# Antibody substitutions against a helix-turn-helix protein

The target was a helix-turn-helix type 11 domain-containing protein.

Target sequence: MTIKPSKTQTSFLRRLLVAYLIDNDFNTVPKIIDATGMPRRTAQDTIKALHEIEVKIEQSARGEYRITDWGAVNKDWVKNNLRHVCEVLSYLNVEI

Starting antibody Fv, numbered sequentially along each chain: VH: QITLKESGPTLVKPTQTLTLTCTVSGFDLAVSGIHWIRQPPGKALEWLGVILSEKWHAYNAAFMSRLTITKDNSKNQVVLTMNNMDPVDTATYYCARAGDDSVSFAYWGQGTLVTVSS VL: DIQMTQSPSSLSASVGDRVTITCKASQDIGFDIAWYQQKPGKAPKLLIYDVTNRATGVPDRFSGSGYGTDFTFTISSLQPEDIATYFCQQNSGRPRTFGQGTKLEIK

Predicted starting complex, target first:
């Protein structure tokens, strides 16, 4: 049985995943793509979209990102639910 | 200076397990993905998998039942283990890292030819 | 898996010639293509990434173009040291996949 997640769900969970990766030193576009296998455009668009969930970031001159404010996001939930997030996003080749 | 170097046996018998080591320098292995890629003689390159941390890796589905990639940051080493080798697995095996500006493989080891024969 | 189909499989050209190699992806990969040079017994060398960007130290005679599914790699004036096999590679999805290569020889 295949349950297809909504675009709202996948967009939100992808933002949470990318924020987690940035906060754990996988903080450039290439590192995020290496971790997830997502297309480059998806990674770039997701980073740009973090502000839409009130997660604030800074970018260095070298393209390294850092989380400056998690807003309303519970980062411990993200850490503790990475497997679920990756399963919903269909990152099935990732073992966490 | 970023370097990667593959080491391990060059001859393996069918059914045996291949173990290859990629030794790296010039960058922080702890936060870098290391990929394994192989090239059968005269054929296209094949991506095998990537490891970012001991708990964060991904494998090509065609190989995932017999492939393990592990990482020891303190030794600057990434280890490829491939079970149940077959003559069709004869190839040059490379480890590689993405560039800083793209996900393309800017850094490669020199490669090691592994021959699988009885 | 995304298949990368490269043409031609081999090519003979003279020094000074313009050389063109094409790569077709089985699905839209946007800009997510790289081109590599590989000499016998050596690891691949990245030449072009993201369609048009030359890697550090790569001469201006190497260039790329395309978008989506159809991509072209060009050597504007072939030099003797350009004898090699050339591969495209997609970065859009997993597994990362490579073209079968184009062997370039001097006439």
């Amino acid at each position: 049985m295949t349950i297809k997640p909504s675009k709202t769900q996948t967009s939100f969970l992808r933002r949470l995943l990318v924020a987690y990766l940035i906060d754990n030193d996988f903080n450039t576009v290439p590192k995020i793509i290496d971790a997830t296998g997502m297309p480059r455009r998806t990674a770039q668009d997701t980073i740009k979209a973090l502000h839409e969930i009130e997660v604030k970031i800074e970018q260095s001159a070298r393209g390294e990102y850092r989380i400056t404010d998690w807003g309303a996001v519970n980062k411990d939930w993200v850490k503790n639910n990475l497997r679920h997030v990756c399963e919903v996003l269909s990152y099935l080749n990732v073992e966490i | 200076q970023i370097t990667l170097k593959e080491s391990g046996p060059t001859l393996v018998k069918p059914t045996q397990t291949l173990t290859l080591t990629c030794t790296v320098s010039g960058f922080d292995l702890a936060v870098s993905g290391i990929h394994w890629i192989r090239q059968p003689p005269g054929k296209a390159l094949e991506w095998l998998g990537v490891i970012l941390s001991e708990k964060w890796h991904a494998y090509n589905a065609a190989f995932m039942s017999r492939l393990t990639i592990t990482k020891d940051n303190s030794k600057n080493q990434v280890v490829l283990t491939m079970n149940n080798m077959d003559p069709v697995d004869t190839a040059t095996y490379y480890c590689a890292r993405a560039g800083d500006d793209s996900v393309s493989f800017a850094y490669w080891g020199q490669g090691t030819l592994v021959t699988v024969s009885s | 898996d995304i298949q990368m189909t490269q043409s031609p499989s081999s090519l003979s050209a003279s020094v000074g010639d313009r050389v063109t190699i094409t790569c077709k992806a089985s699905q839209d990969i946007g800009f997510d293509i790289a081109w590599y040079q590989q000499k016998p017994g050596k690891a691949p060398k990245l030449l072009i990434y993201d369609v048009t960007n030359r890697a550090t130290g790569v001469p201006d005679r190497f260039s790329g173009s395309g978008y989506g599914t159809d991509f072209t790699f060009t050597i504007s004036s072939l030099q003797p040291e350009d004898i090699a096999t050339y591969f495209c590679q997609q970065n859009s999805g997993r597994p990362r996949t490579f073209g079968q290569g184009t062997k370039l020889e001097i006439k």

Binding was never measured; every structure and outcome here came from computational prediction.

## The CDR-H2 and CDR-H1 loops

The first design made heavy-chain W56L in CDR-H2. Trp56 had rested against target Leu21, Ala35, Val94 and Ile96 and hydrogen-bonded to the Ala35 backbone. As I read the prediction, W56L was a gain for binding, and this design became the parent for further substitutions. Leu56 packed against target Leu82 and Val94, while heavy-chain Leu52 reached target Leu92 and heavy-chain His57 formed a backbone hydrogen bond with target Asn93. The smaller side chain probably let the loop settle closer.

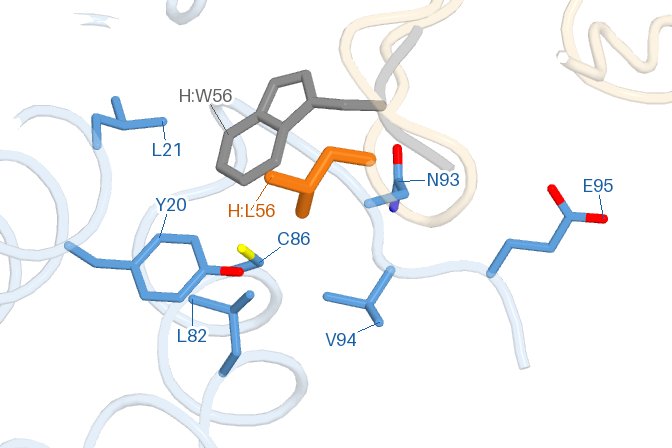
Heavy-chain W56L near target Leu21, Leu82 and Val94, with the old side chain gray, the new one orange and target residues blue. Dashes in these pictures mark polar contacts in a single prediction; the discussion ignores those that don't recur across predictions.

Heavy-chain S32R replaced a CDR-H1 serine that only grazed target Phe26. The predicted binding was greatly weakened relative to the parent, so Ser32 stayed. No reliable pose emerged to explain this, though arginine may have been too large for the space.

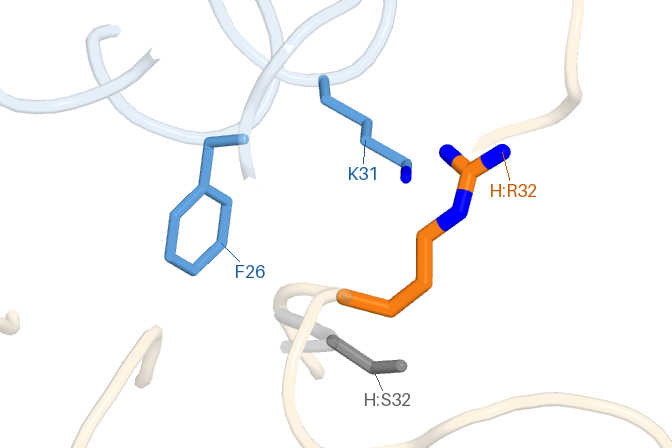
Heavy-chain S32R with target Phe26 and Lys31.

Heavy-chain H57K changed the CDR-H2 histidine that lay against target Asn93 and Glu95. With lysine introduced, the model showed looser binding, and His57 was kept. Lys57 retained the backbone bond to Asn93 and added a salt bridge with Glu95, but heavy-chain Leu52, Lys55 and Leu56 lost contacts with target Leu92, Glu95 and Val94, respectively. In this parent, those losses apparently outweighed the new charge pair.

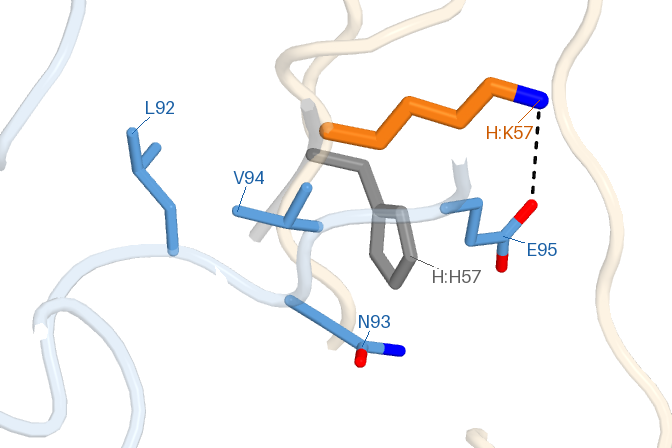
Heavy-chain H57K beside target Leu92, Asn93, Val94 and Glu95.

## Around target Asp34

Heavy-chain V103P altered a CDR-H3 valine that sat on Pro30, Ile33 and Asp34 of a target helix. With proline present, the binder's hold was predicted to tighten greatly, and this design became the parent. Pro103 touched the same three residues, while heavy-chain Ala98 now met Asp34 and light-chain Arg96 hydrogen-bonded to the Ile33 backbone. Proline restricts its own backbone and may have held the loop in a shape that suited the helix.

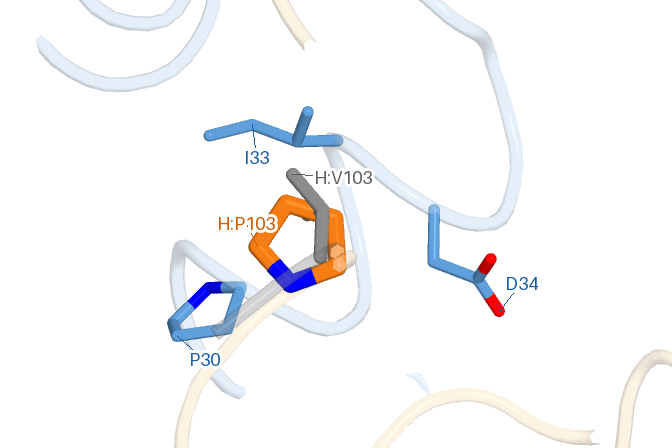
Heavy-chain V103P against target Pro30, Ile33 and Asp34.

Light-chain R94Q replaced a CDR-L3 arginine that hydrogen-bonded to the backbones of target Asp34, Ala35, Thr36 and Tyr91 and leaned on Thr36 and Gly37. The substitution sharply lowered predicted affinity, so Arg94 remained. Gln94 kept only the Gly37 contact, and other contacts shifted, with heavy-chain Leu56 leaving target Leu82. Glutamine probably lacked the reach and the hydrogen-bond donors to serve that cluster of backbone carbonyls.

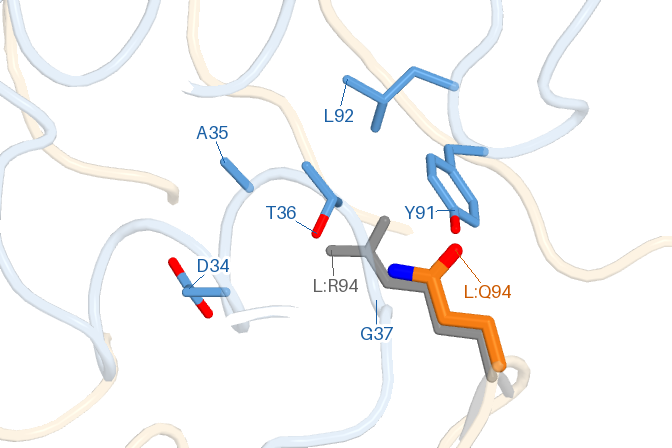
Light-chain R94Q with target Asp34, Ala35, Thr36, Gly37 and Tyr91.

Heavy-chain G33E added a side chain where a CDR-H1 glycine had just brushed target Phe26. It was computed to be strongly unfavorable for binding and was dropped. Glu33 pressed against target Asp34, which lost its contact with heavy-chain Ala98. Repulsion between the two carboxylates was the likely cause.

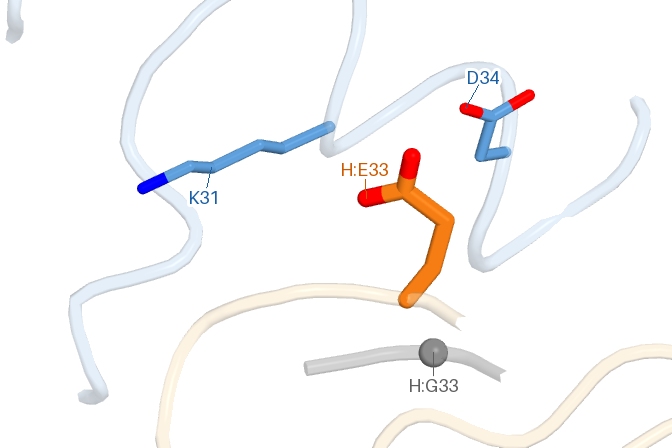
Heavy-chain G33E near target Lys31 and Asp34.

## The CDR-H2 and CDR-L3 loops

Heavy-chain H57K was tried again, now in the parent carrying Pro103, where His57 still touched target Asn93 and Glu95. I read this prediction as a non-event for binding, and histidine stayed. Lys57 again formed the Glu95 salt bridge. This time its neighbors kept their contacts, although heavy-chain Pro103 left target Pro30 and light-chain Arg96 lost its bond to target Ile33. The cost of lysine seemed to depend on context, and its salt bridge brought no net benefit in either parent.

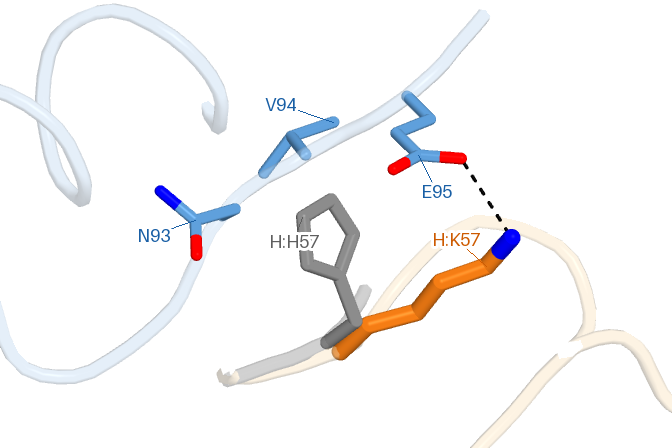
Heavy-chain H57K with target Asn93, Val94 and Glu95.

Heavy-chain L56M exchanged the leucine lying against target Leu82 and Val94. The computed call was weaker binding than the parent, which kept Leu56. Met56 contacted target Leu21 and Phe26 instead. Like tryptophan, it reached Leu21 and missed Leu82, suggesting that the placement of the hydrophobic group mattered.

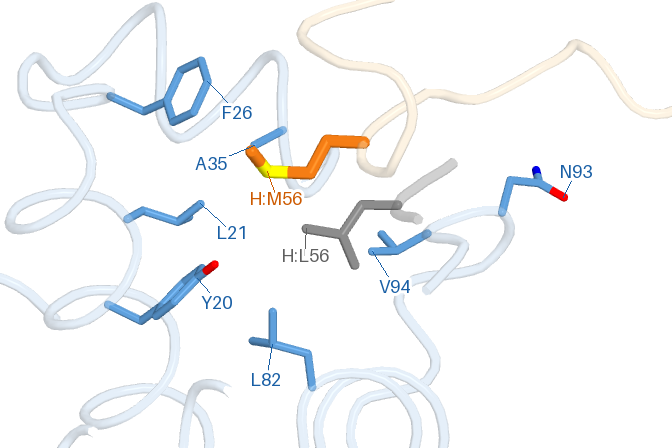
Heavy-chain L56M among target Leu21, Phe26, Leu82 and Val94.

Light-chain G93P changed a CDR-L3 glycine in faint contact with target Gly37. With proline introduced, predicted binding was steady, and the parent stood. Pro93 was equally peripheral. Light-chain Ser92 gained a hydrogen bond to the Gly37 backbone, and light-chain Arg96 traded its bond to target Ile33 for a salt bridge with Asp34, apparently to little net effect.

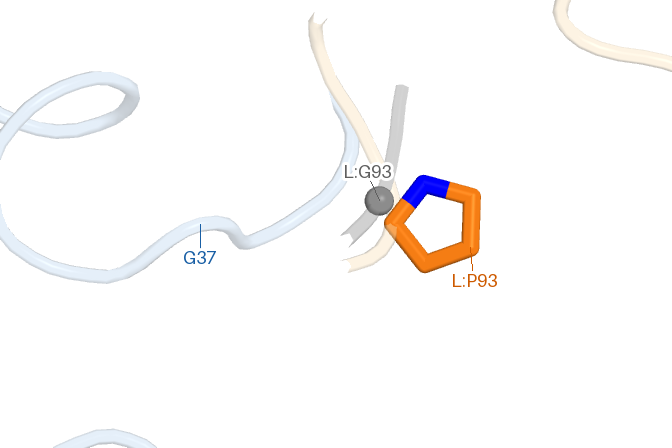
Light-chain G93P beside target Gly37.

## The loops facing target Phe26 and Glu95

Heavy-chain V31W enlarged a CDR-H1 residue that rested on target Asp25. With tryptophan present, the binder's hold was expected to loosen greatly, so Val31 was retained. The complex could not be modelled with confidence, which left crowding by the indole ring only a guess.

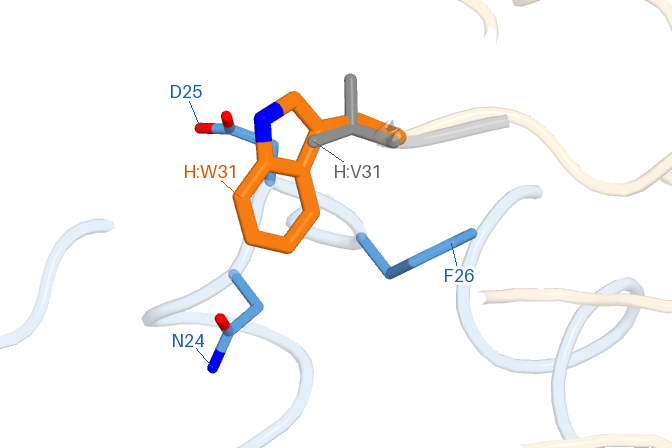
Heavy-chain V31W, laid onto the parent's pose, near target Asn24, Asp25 and Phe26.

Heavy-chain G33P returned to the glycine that skimmed target Phe26. This substitution raised predicted affinity and was carried into the parent. Pro33 packed against both Phe26 and Asp34 of the target. A compact, uncharged side chain probably filled the gap without the repulsion that glutamate had brought.

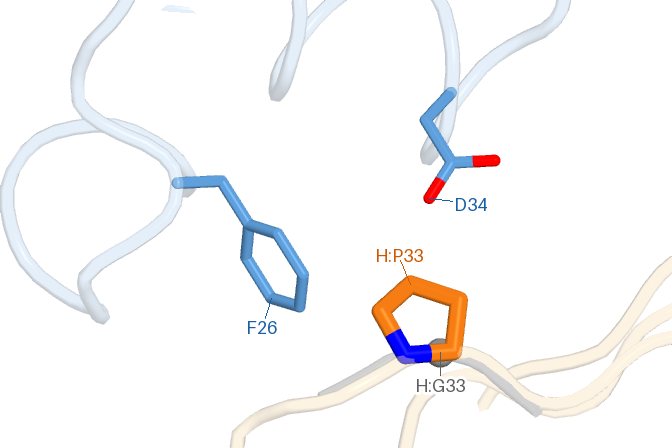
Heavy-chain G33P with target Phe26 and Asp34.

Heavy-chain K55R altered a CDR-H2 lysine whose backbone hydrogen-bonded to that of target Glu95. It was neutral for modelled binding and was not adopted. Arg55 kept the bond and added contact with target Val94, which seemed to contribute little.

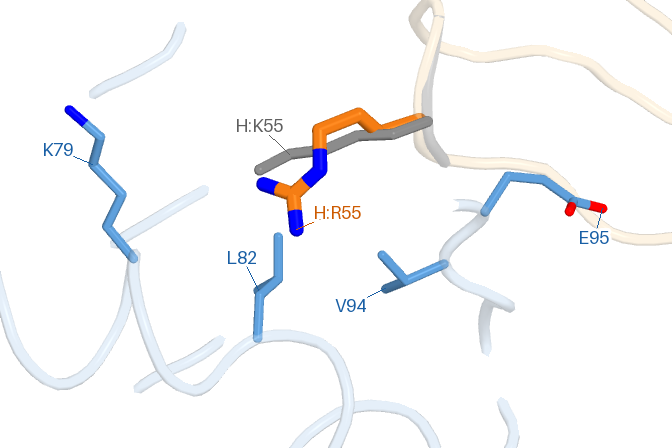
Heavy-chain K55R near target Lys79, Leu82, Val94 and Glu95.

Heavy-chain P33T replaced the proline nestled against target Phe26 and Asp34. As I saw it, predicted binding hardly moved, and Pro33 stayed. Thr33 preserved both contacts and added a hydrogen bond to Asp34. The tie suggested that modest, uncharged bulk mattered more here than the proline ring itself.

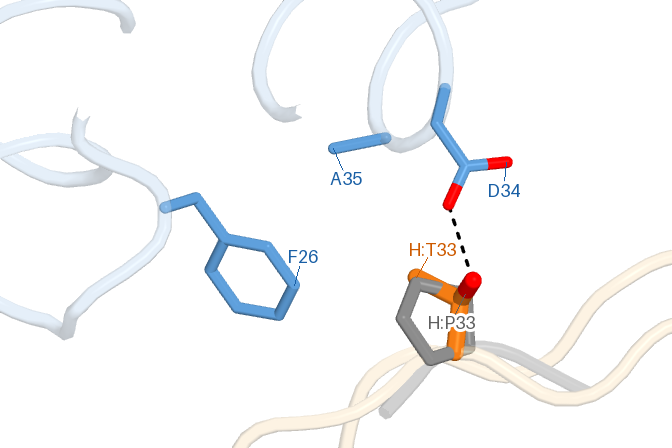
Heavy-chain P33T with target Phe26, Asp34 and Ala35.

## Contacts near target Ile33, Arg40 and Glu95

Light-chain N91H changed a CDR-L3 asparagine that scarcely reached target Ile33. The computed call was unchanged binding, and the parent was kept. His91 only skirted target Ile33, Gly37 and Met38, probably too lightly to matter. Light-chain Arg96 again switched from target Ile33 to Asp34.

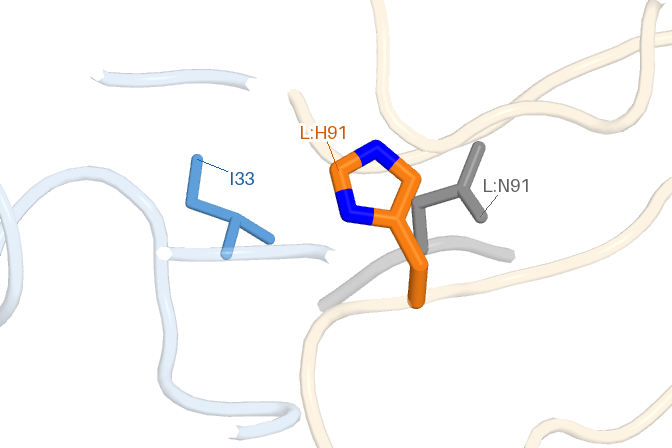
Light-chain N91H beside target Ile33.

Heavy-chain K55S shortened the lysine paired through its backbone with target Glu95. With serine introduced, the model showed steady binding, and Lys55 remained. Ser55 made the same bond. Because lysine, arginine and serine fared alike, this position appeared to work through its main chain.

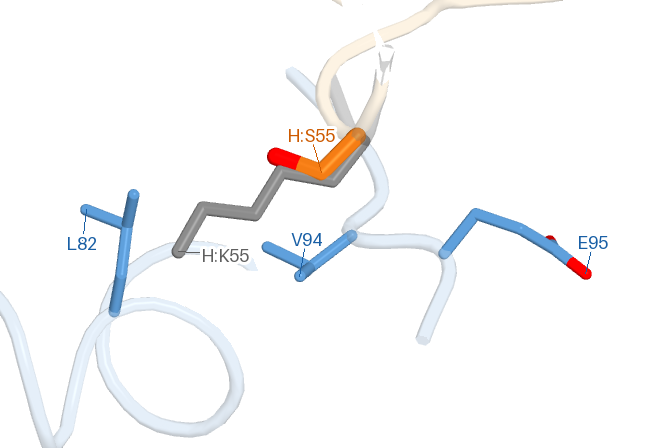
Heavy-chain K55S near target Leu82, Val94 and Glu95.

Light-chain D50E lengthened the CDR-L2 aspartate that formed a salt bridge with target Arg40. With glutamate in place, the binder's grip was predicted to hold, and the parent kept Asp50. Glu50 maintained the bridge and also packed against Arg40, while light-chain Arg96 lost its bond to target Ile33. Either acid seemed able to supply the charge.

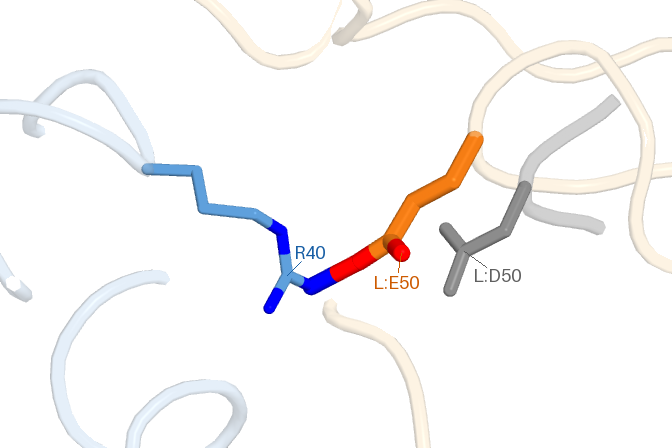
Light-chain D50E with target Arg40.

Heavy-chain P103L replaced the CDR-H3 proline seated on target Pro30, Ile33 and Asp34. It lowered predicted affinity by a wide margin, so Pro103 stayed. Leu103 touched the same residues, but the heavy-chain Ala98 contact and light-chain Arg96 hydrogen bond that had arrived with proline disappeared. Valine, proline and leucine all reached this helix, so proline's advantage probably lay in loop shape or closeness of fit.

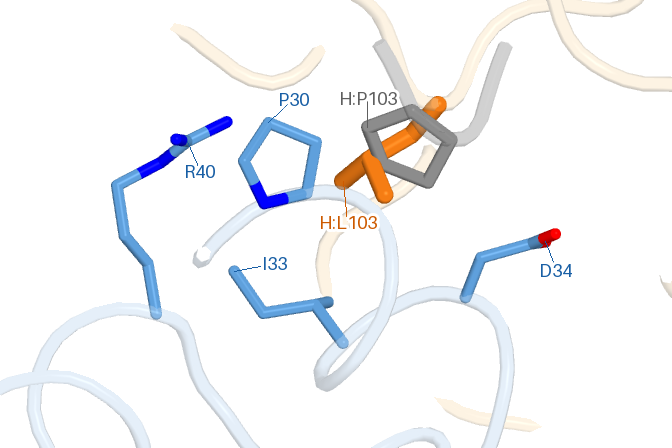
Heavy-chain P103L with target Pro30, Ile33, Asp34 and Arg40.

## The interface as a whole

The best design overall carried heavy-chain G33P/W56L/V103P. Its interface was modelled with confidence, and its predicted binding was far better than that of the starting antibody.

Final sequence: VH: QITLKESGPTLVKPTQTLTLTCTVSGFDLAVSPIHWIRQPPGKALEWLGVILSEKLHAYNAAFMSRLTITKDNSKNQVVLTMNNMDPVDTATYYCARAGDDSPSFAYWGQGTLVTVSS VL: DIQMTQSPSSLSASVGDRVTITCKASQDIGFDIAWYQQKPGKAPKLLIYDVTNRATGVPDRFSGSGYGTDFTFTISSLQPEDIATYFCQQNSGRPRTFGQGTKLEIK

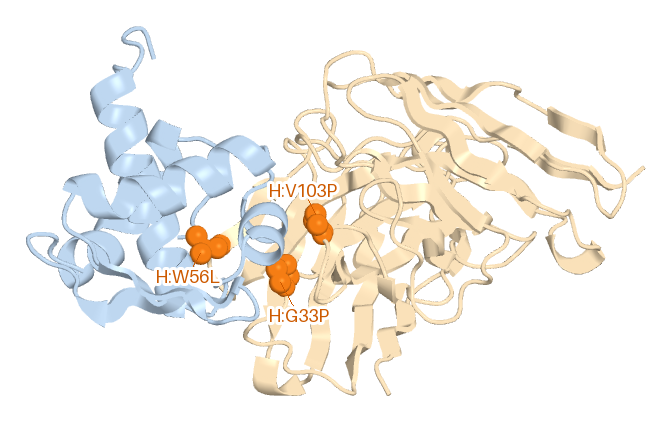
The whole final complex, with the target pale blue, the binder pale orange and the side chains changed by heavy-chain G33P/W56L/V103P as orange spheres.

The predictions favored a close fit around the target helix bearing Pro30, Ile33 and Asp34. On the heavy chain, that meant proline at 103, a compact uncharged residue such as proline or threonine at 33, and His35 hydrogen-bonding to target Asp34. They also favored heavy-chain Leu56 against target Leu82 and Val94, flanked by backbone bonds from heavy-chain positions 55 and 57. Position 55 tolerated different side chains, while lysine at 57 offered nothing over histidine.

On the light chain, the predictions favored Arg94 for engaging the target backbone and accepted either acid at 50 opposite target Arg40. The substitutions at light-chain 91 and 93 mattered little.

The choices predicted to cost most were arginine at heavy-chain 32, tryptophan at heavy-chain 31, glutamate at heavy-chain 33, leucine at heavy-chain 103 and glutamine at light-chain 94. An added salt bridge or hydrogen bond did not by itself signal better predicted binding; the gains came from compact, nonpolar side chains that appeared to suit the local shape.